# Side-chain changes in a minibinder against an avidin family protein

The binder covered a surface made almost entirely of loops, in which aromatic, aliphatic and acidic side chains lay beside exposed backbone and a tryptophan from a strand. This surface belonged to the target, an avidin family protein from Sphingomonadaceae.

Target sequence: MPMTTKTLAALALLSTAALAQAAAPQKPLTGTWTTDFGSVRMIEGKQGEVSGTYDTDDGRITGSIANGVISGFWVESASDYTCDTARMGSRHWGRIRFELNSAGSGWTGIWSYCDYEYIVGNVWNGKRAD

Starting minibinder, 81 residues: NMSPEDRKLYEVVKKEFEKVVKAYHAETDEQMKLLIAELAHHLHNFMRLLKAGIATPENLEEFQAERAEALRKIEEYAAQQ

Co-folded model of the target and the binder:
């Protein structure tokens, strides 16, 4: 009788561990990040779609992630440079490229205005806050 | 958020900033691009202080000195080309 009880407990523990391990993978980008331009909330879709929001001028991020690199755009309702063309209904936008570290705890990033090349020193670094 | 005075100053600096950003993207000399970027950052940093409503008379004086020095470096380098 004691051996049967221990065997059932061991099987239950193994089953619990296996289920927890199978559910462990999480989207590494999704979450809240403390960045050079304030808090950014990121969402990663199943196909690597990226969307984000931040407070500065109704800031939005749209793009994709592949191999730990986020490529896309920032879009705001106002900014210090007005583009010749619109994106998502705004002439206040630019490019971003964020590279996640291997731990998924931070990124180093750069940004531009419009579809221009990145300007030396335009950095947008982040650290996971949650 | 900005006072009328700060908004007027912001718009003046913004016009210069837009020209400087365009000059950066038109420039092909790597050293000149670094000097132009320095000027652009001084302009942008001061615009951010104005927009946040926290620019002080000391910030204005510092900005004017930084801008003048960045322009001097650009002019000096251009003369050596």
């Amino acid at each position: 009788m004691p051996m049967t009880t221990k065997t059932l407990a061991a099987l239950a523990l193994l089953s619990t561990a296996a289920l927890a391990q199978a559910a462990a993978p999480q989207k590494p980008l999704t979450g809240t990040w403390t960045t050079d331009f304030g808090s950014v909330r990121m969402i990663e879709g199943k196909q690597g779609e990226v969307s984000g929001t931040y407070d500065t001028d109704d800031g939005r991020i749209t793009g994709s992630i592949a191999n730990g690199v986020i490529s896309g755009f920032w879009v705001e309702s106002a900014s210090d440079y007005t583009c010749d063309t619109a994106r998502m209904g705004s002439r206040h936008w630019g490019r971003i490229r964020f590279e996640l570290n291997s731990a998924g705890s931070g990124w180093t990033g750069i940004w531009s205005y419009c579809d221009y090349e990145y300007i030396v020193g335009n950095v947008w670094n982040g650290k996971r806050a949650d | 958020n900005m006072s009328p005075e700060d908004r007027k100053l912001y718009e003046v600096v913004k016009k210069e900033f837009e020209k400087v950003v365009k000059a950066y993207h038109a420039e092909t000399d790597e050293q000149m691009k670094l000097l132009i970027a320095e000027l652009a950052h001084h302009l942008h940093n001061f615009m951010r202080l104005l927009k946040a409503g926290i620019a002080t008379p000391e910030n204005l004086e510092e900005f004017q000195a930084e801008r003048a020095e960045a322009l001097r470096k650009i002019e000096e380098y251009a003369a050596q080309q």

All structures and binding outcomes described here were computational estimates, and none was measured experimentally.

In the starting model, helices 1 and 2 of the binder met two stretches of the target, one around D80 and Y81 and the other running from W111 to N122. Each trial made one change to the parent sequence, meaning the best design up to that point, and was judged against it.

## 1. H44F

The change H44F, in helix 2, produced a large predicted loss. The histidine had rested against target D80 and W111 and formed hydrogen bonds with D80 and Y113. Phenylalanine kept a flat ring but lacked the nitrogens needed for those bonds, a plausible cause of the loss. The variant could not be placed reliably on the target, so its own contacts were unknown.

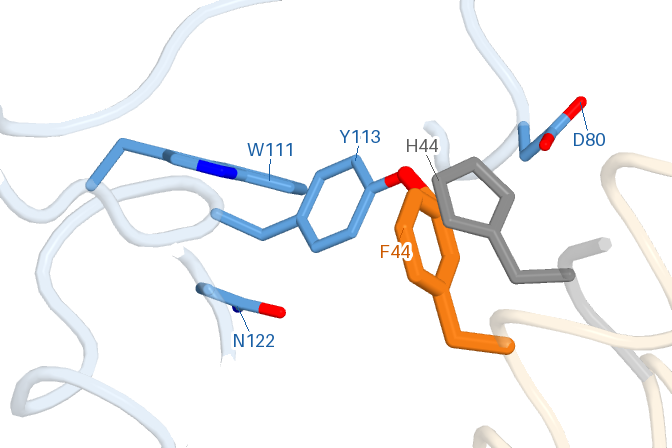
H44F, with the old side chain in gray, the new one in orange, and target D80, W111, Y113 and N122 in blue. Dashes in these pictures mark polar contacts in a single prediction; the text goes by what most predictions agree on, which may be fewer bonds.

## 2. K33H

Predicted affinity fell with K33H, also in helix 2. Lysine had formed a salt bridge with target E117. Histidine, being shorter and mostly uncharged at neutral pH, was probably a poor partner for that carboxylate, although the modelled complex was too uncertain to show this.

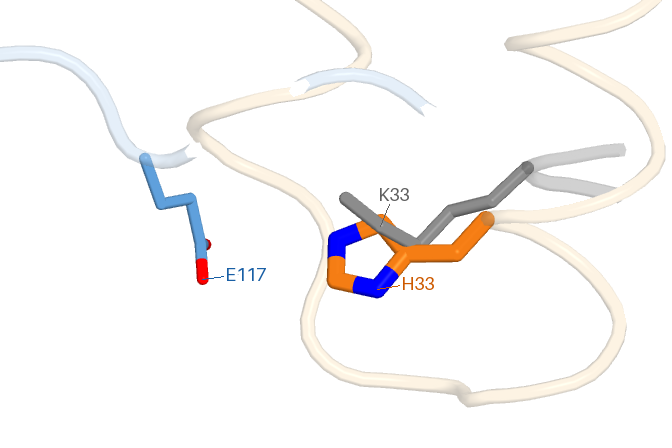
K33H beside target E117.

## 3. Y10R

With Y10R in helix 1, the design came out far behind in the prediction. The tyrosine had been hydrogen-bonded to target D80. Arginine can pair with aspartate, but no dependable binding arrangement emerged, suggesting that a hydroxyl held on a rigid ring suited this site better than a flexible positive charge.

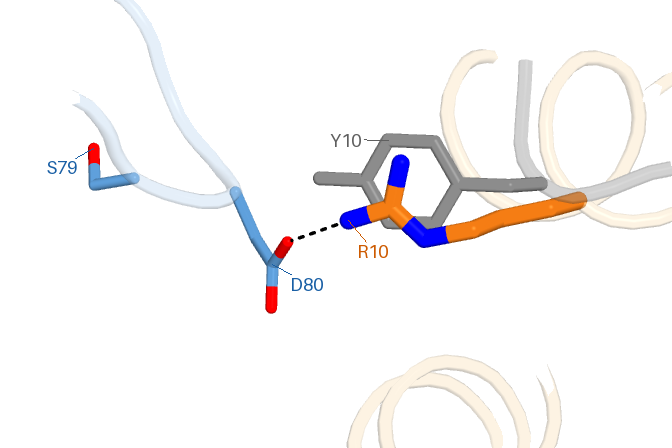
Y10R with target S79 and D80.

## 4. H25V

H25V, in helix 1, brought a large predicted gain. Histidine had touched target Y116, E117 and I119, whereas valine touched only Y116. The contacts alone therefore did not explain the gain, though a compact hydrophobic side chain may have fitted against this loop more easily than an imidazole ring. H25V was carried forward into the parent sequence.

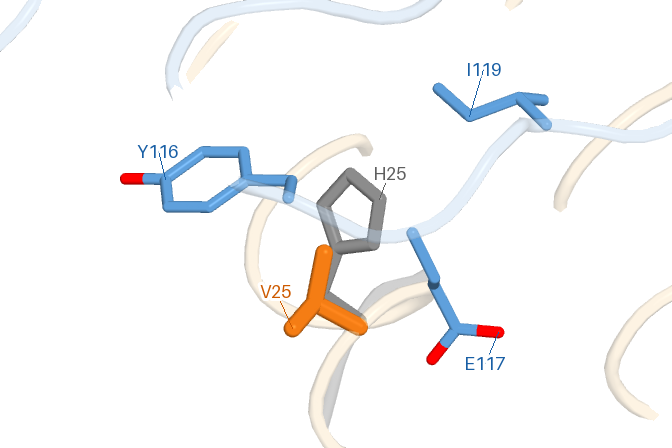
H25V with target Y116, E117 and I119.

## 5. H41N

The helix 2 change H41N gave a predicted loss. Asparagine preserved the histidine's hydrogen bond to the backbone of target V120 but gave up its contact with G121. Binder Y24 also lost its own hydrogen bond to the V120 backbone. The ring may thus have helped to seat this target loop against both helices.

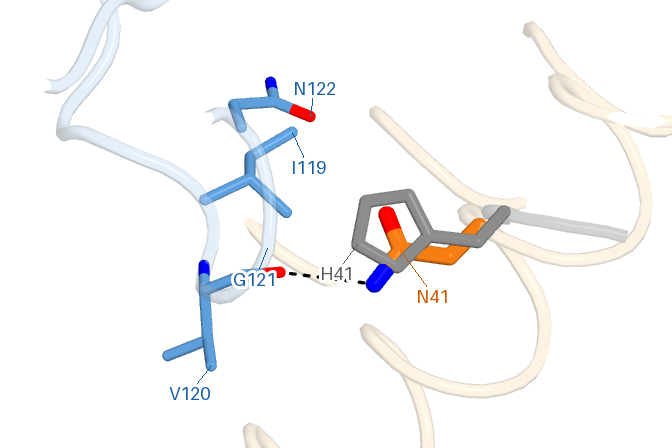
H41N alongside target I119, V120, G121 and N122.

## 6. H44F

H44F was tried on the parent sequence containing V25, and predicted affinity fell sharply. Here too the histidine had been hydrogen-bonded to target D80 and Y113 while lying against D80 and W111. The variant had no trustworthy placement, and the removal of those polar links remained the likely explanation.

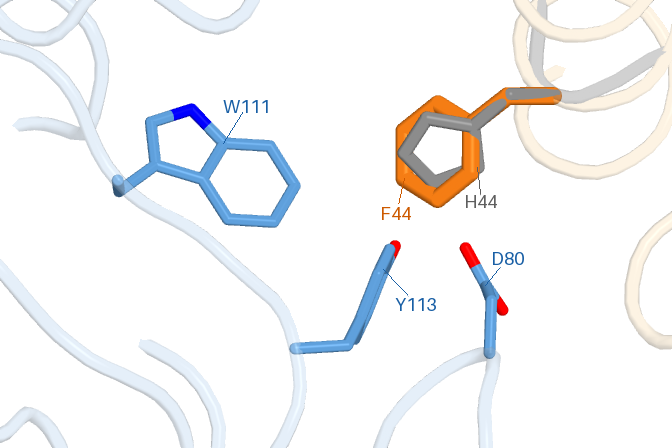
H44F laid onto the earlier design's pose, with target D80, W111 and Y113.

## 7. V25R

A large predicted loss followed V25R in helix 1. Valine had made a nonpolar contact with target Y116, and the prediction did not settle where the arginine variant would sit. Although target E117 was nearby as a possible charge partner, the long side chain may have been too much for the available space.

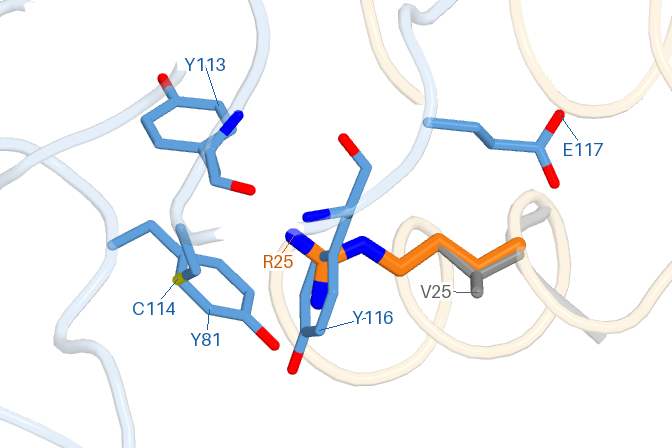
V25R superimposed on the earlier design's pose, with target Y81, Y113, C114, Y116 and E117.

## 8. F17S

F17S, in helix 1, left the design far behind in the prediction. Phenylalanine had lain against target D80, Y81 and Y113, spanning both stretches of the site. A small, polar serine presumably left that space unfilled, though the variant's contacts could not be assigned with confidence.

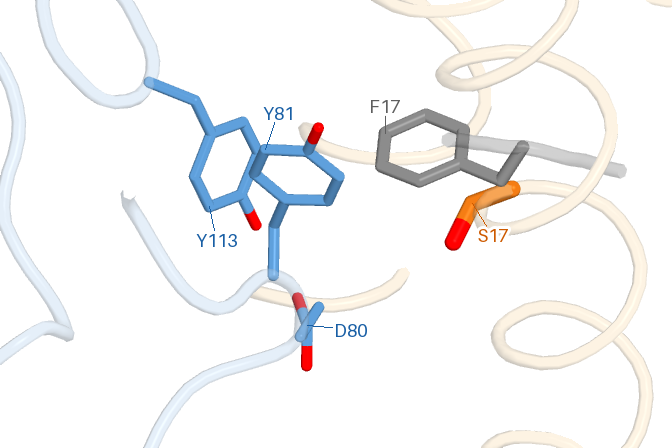
F17S with target D80, Y81 and Y113.

## 9. H44Y

Predicted affinity fell steeply with H44Y in helix 2. Tyrosine offered a hydrogen-bonding group, but one lying farther from the backbone than the histidine nitrogens. It probably could not reproduce the bonds to target D80 and Y113 while staying against W111. No reliable model of the complex was available to check this.

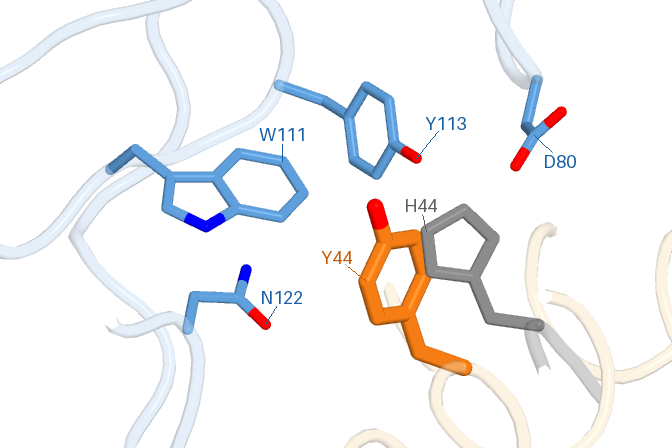
H44Y with target D80, W111, Y113 and N122.

## 10. V21L

The design carrying V21L, in helix 1, came out behind in the prediction. Valine had nestled among target Y81, Y116 and I119. Leucine kept Y81 and I119 but exchanged Y116 for Y113. Since both side chains are hydrophobic, the loss seemed to reflect shape, with the shorter valine better matched to this cluster.

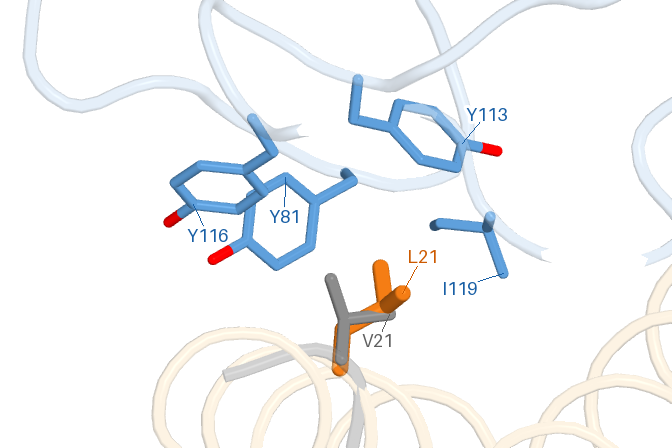
V21L among target Y81, Y113, Y116 and I119.

## 11. F17Y

Predicted affinity rose with F17Y in helix 1. The ring stayed against target D80 and Y113, lost its contact with Y81, and gained a hydrogen bond to Y113. Binder V21 also came into contact with target Y113. The added hydroxyl appeared to supply a polar link while preserving the aromatic bulk that serine had lacked. F17Y joined H25V in the parent sequence.

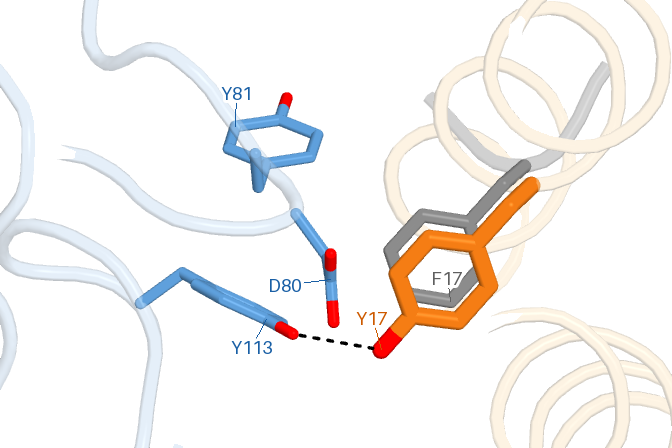
F17Y with target D80, Y81 and Y113.

## 12. E18Q

E18Q, in helix 1, left predicted affinity essentially unchanged. Glutamine leaned on target Y81 as glutamate had, and added a hydrogen bond to the backbone of D80. The negative charge therefore seemed dispensable, and the new bond may only have replaced one made with water. The change was not kept.

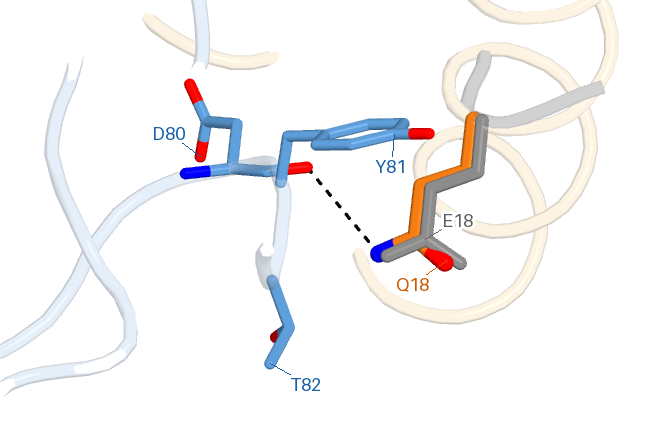
E18Q beside target D80, Y81 and T82.

## 13. L34E

With L34E in helix 2, the design came out about level in the prediction. Leucine had touched target V120, whereas glutamate made no persistent contact with the target. That hydrophobic contact apparently contributed little, and the parent sequence retained L34.

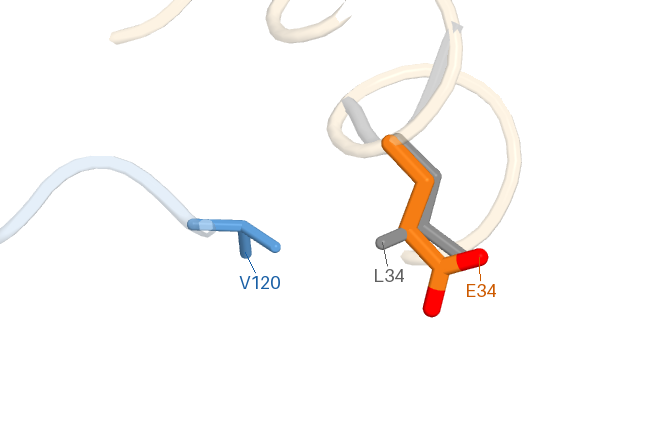
L34E near target V120.

## 14. K14Y

The helix 1 change K14Y caused a large predicted loss. Lysine had lain against target D80, and the variant's position on the target was uncertain. Several binder side chains converged on that aspartate, so a rigid ring may have crowded them, and removing a positive charge near it may also have mattered.

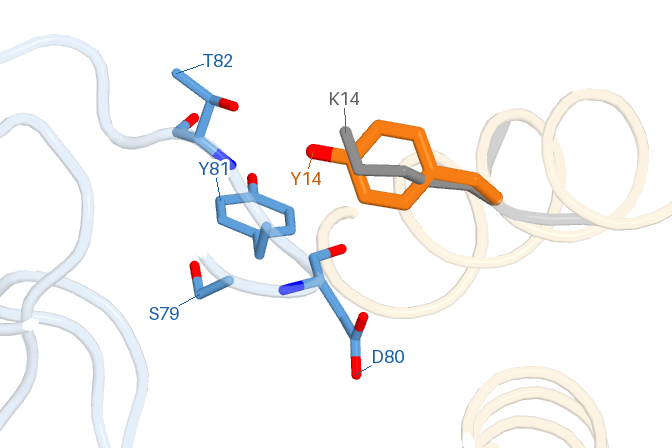
K14Y laid onto the earlier design's pose, with target S79, D80, Y81 and T82.

## 15. V25L

V25L, in helix 1, came out far behind in the prediction. Leucine shared the nonpolar character of the valine that had met target Y116, yet yielded no well-defined complex. Histidine, arginine and leucine were all larger than valine and had all fared much worse, which pointed to a limit on size at this position.

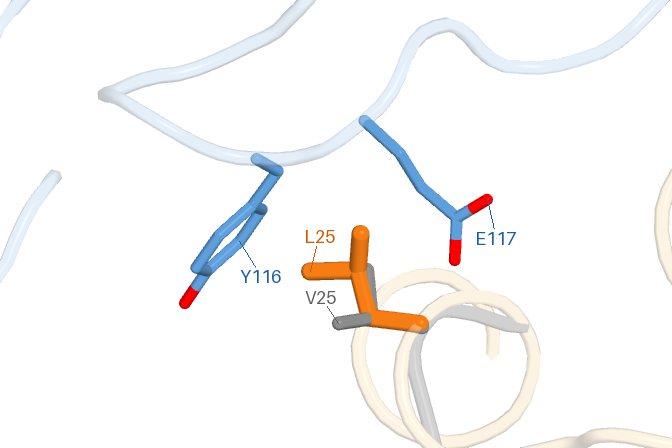
V25L superimposed on the earlier design's pose, with target Y116 and E117.

## 16. H44F

H44F, made on the parent sequence containing Y17 and V25, gave a predicted gain and was kept. The histidine in this parent had touched target D80 and W111 and was hydrogen-bonded to D80, but no longer to Y113. Phenylalanine gave up D80 and settled against the aromatic side chains of target F37 and W111.

The same change had brought a large predicted loss in trial 6, whose parent sequence differed only in lacking F17Y. A reasonable inference was that binder Y17 had taken over the hydrogen bond to target Y113, freeing position 44 for aromatic packing.

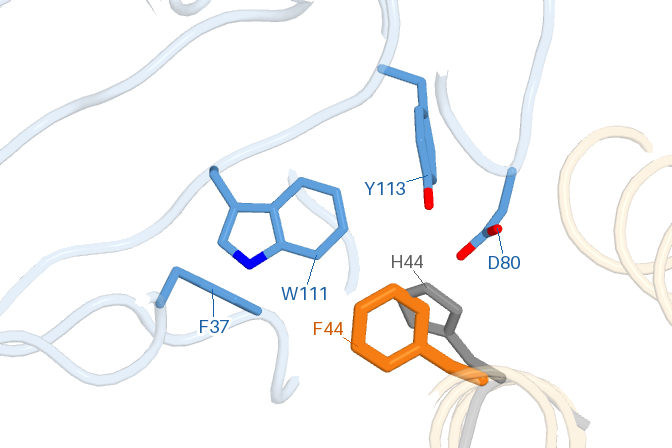
H44F with target F37, D80, W111 and Y113.

## The final design and the preferences of the target

The best design was F17Y+H25V+H44F, which came out far ahead of the starting sequence in the prediction and had a confidently modelled interface.

Final sequence: NMSPEDRKLYEVVKKEYEKVVKAYVAETDEQMKLLIAELAHHLFNFMRLLKAGIATPENLEEFQAERAEALRKIEEYAAQQ

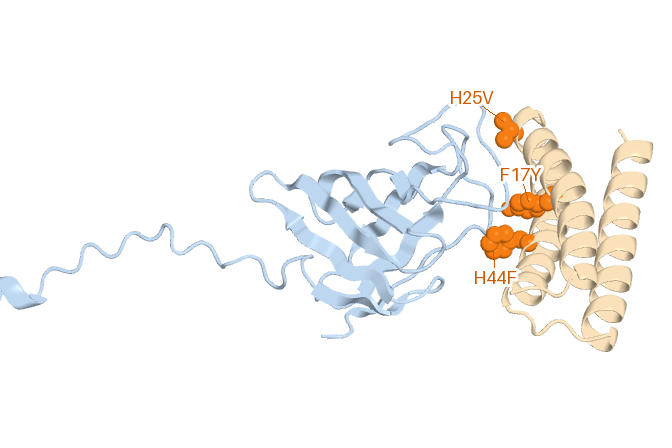
The whole final complex, with the target in pale blue, the binder in pale orange, and the side chains that differ from the start as orange spheres.

On helix 1 of the binder, the predictions favored an aromatic residue at position 17, preferably a tyrosine able to bond to target Y113, and compact valines at 21 and 25 against the hydrophobic surface around target Y116. Near target D80 they favored tyrosine at 10 and lysine at 14. On helix 2 they favored lysine at 33, paired with target E117, and histidine at 41, against the backbone of target V120. At 44, phenylalanine facing target F37 and W111 was preferred only with binder Y17 present, and histidine otherwise.

Other binder contacts in the final model went untested. These included the hydrogen bond from Y24 to the backbone of target V120, the salt bridge from K51 to target D80, and the contacts of R48 with target F37 and the D36 backbone.

Binder positions 18 and 34 tolerated the substitutions tried. The predictions disfavored larger side chains at 21 and 25, a small polar residue at 17, shorter replacements at 33 and 41, arginine at 10, tyrosine at 14, and the removal of H44 while it was still the binder's hydrogen-bond partner for target Y113.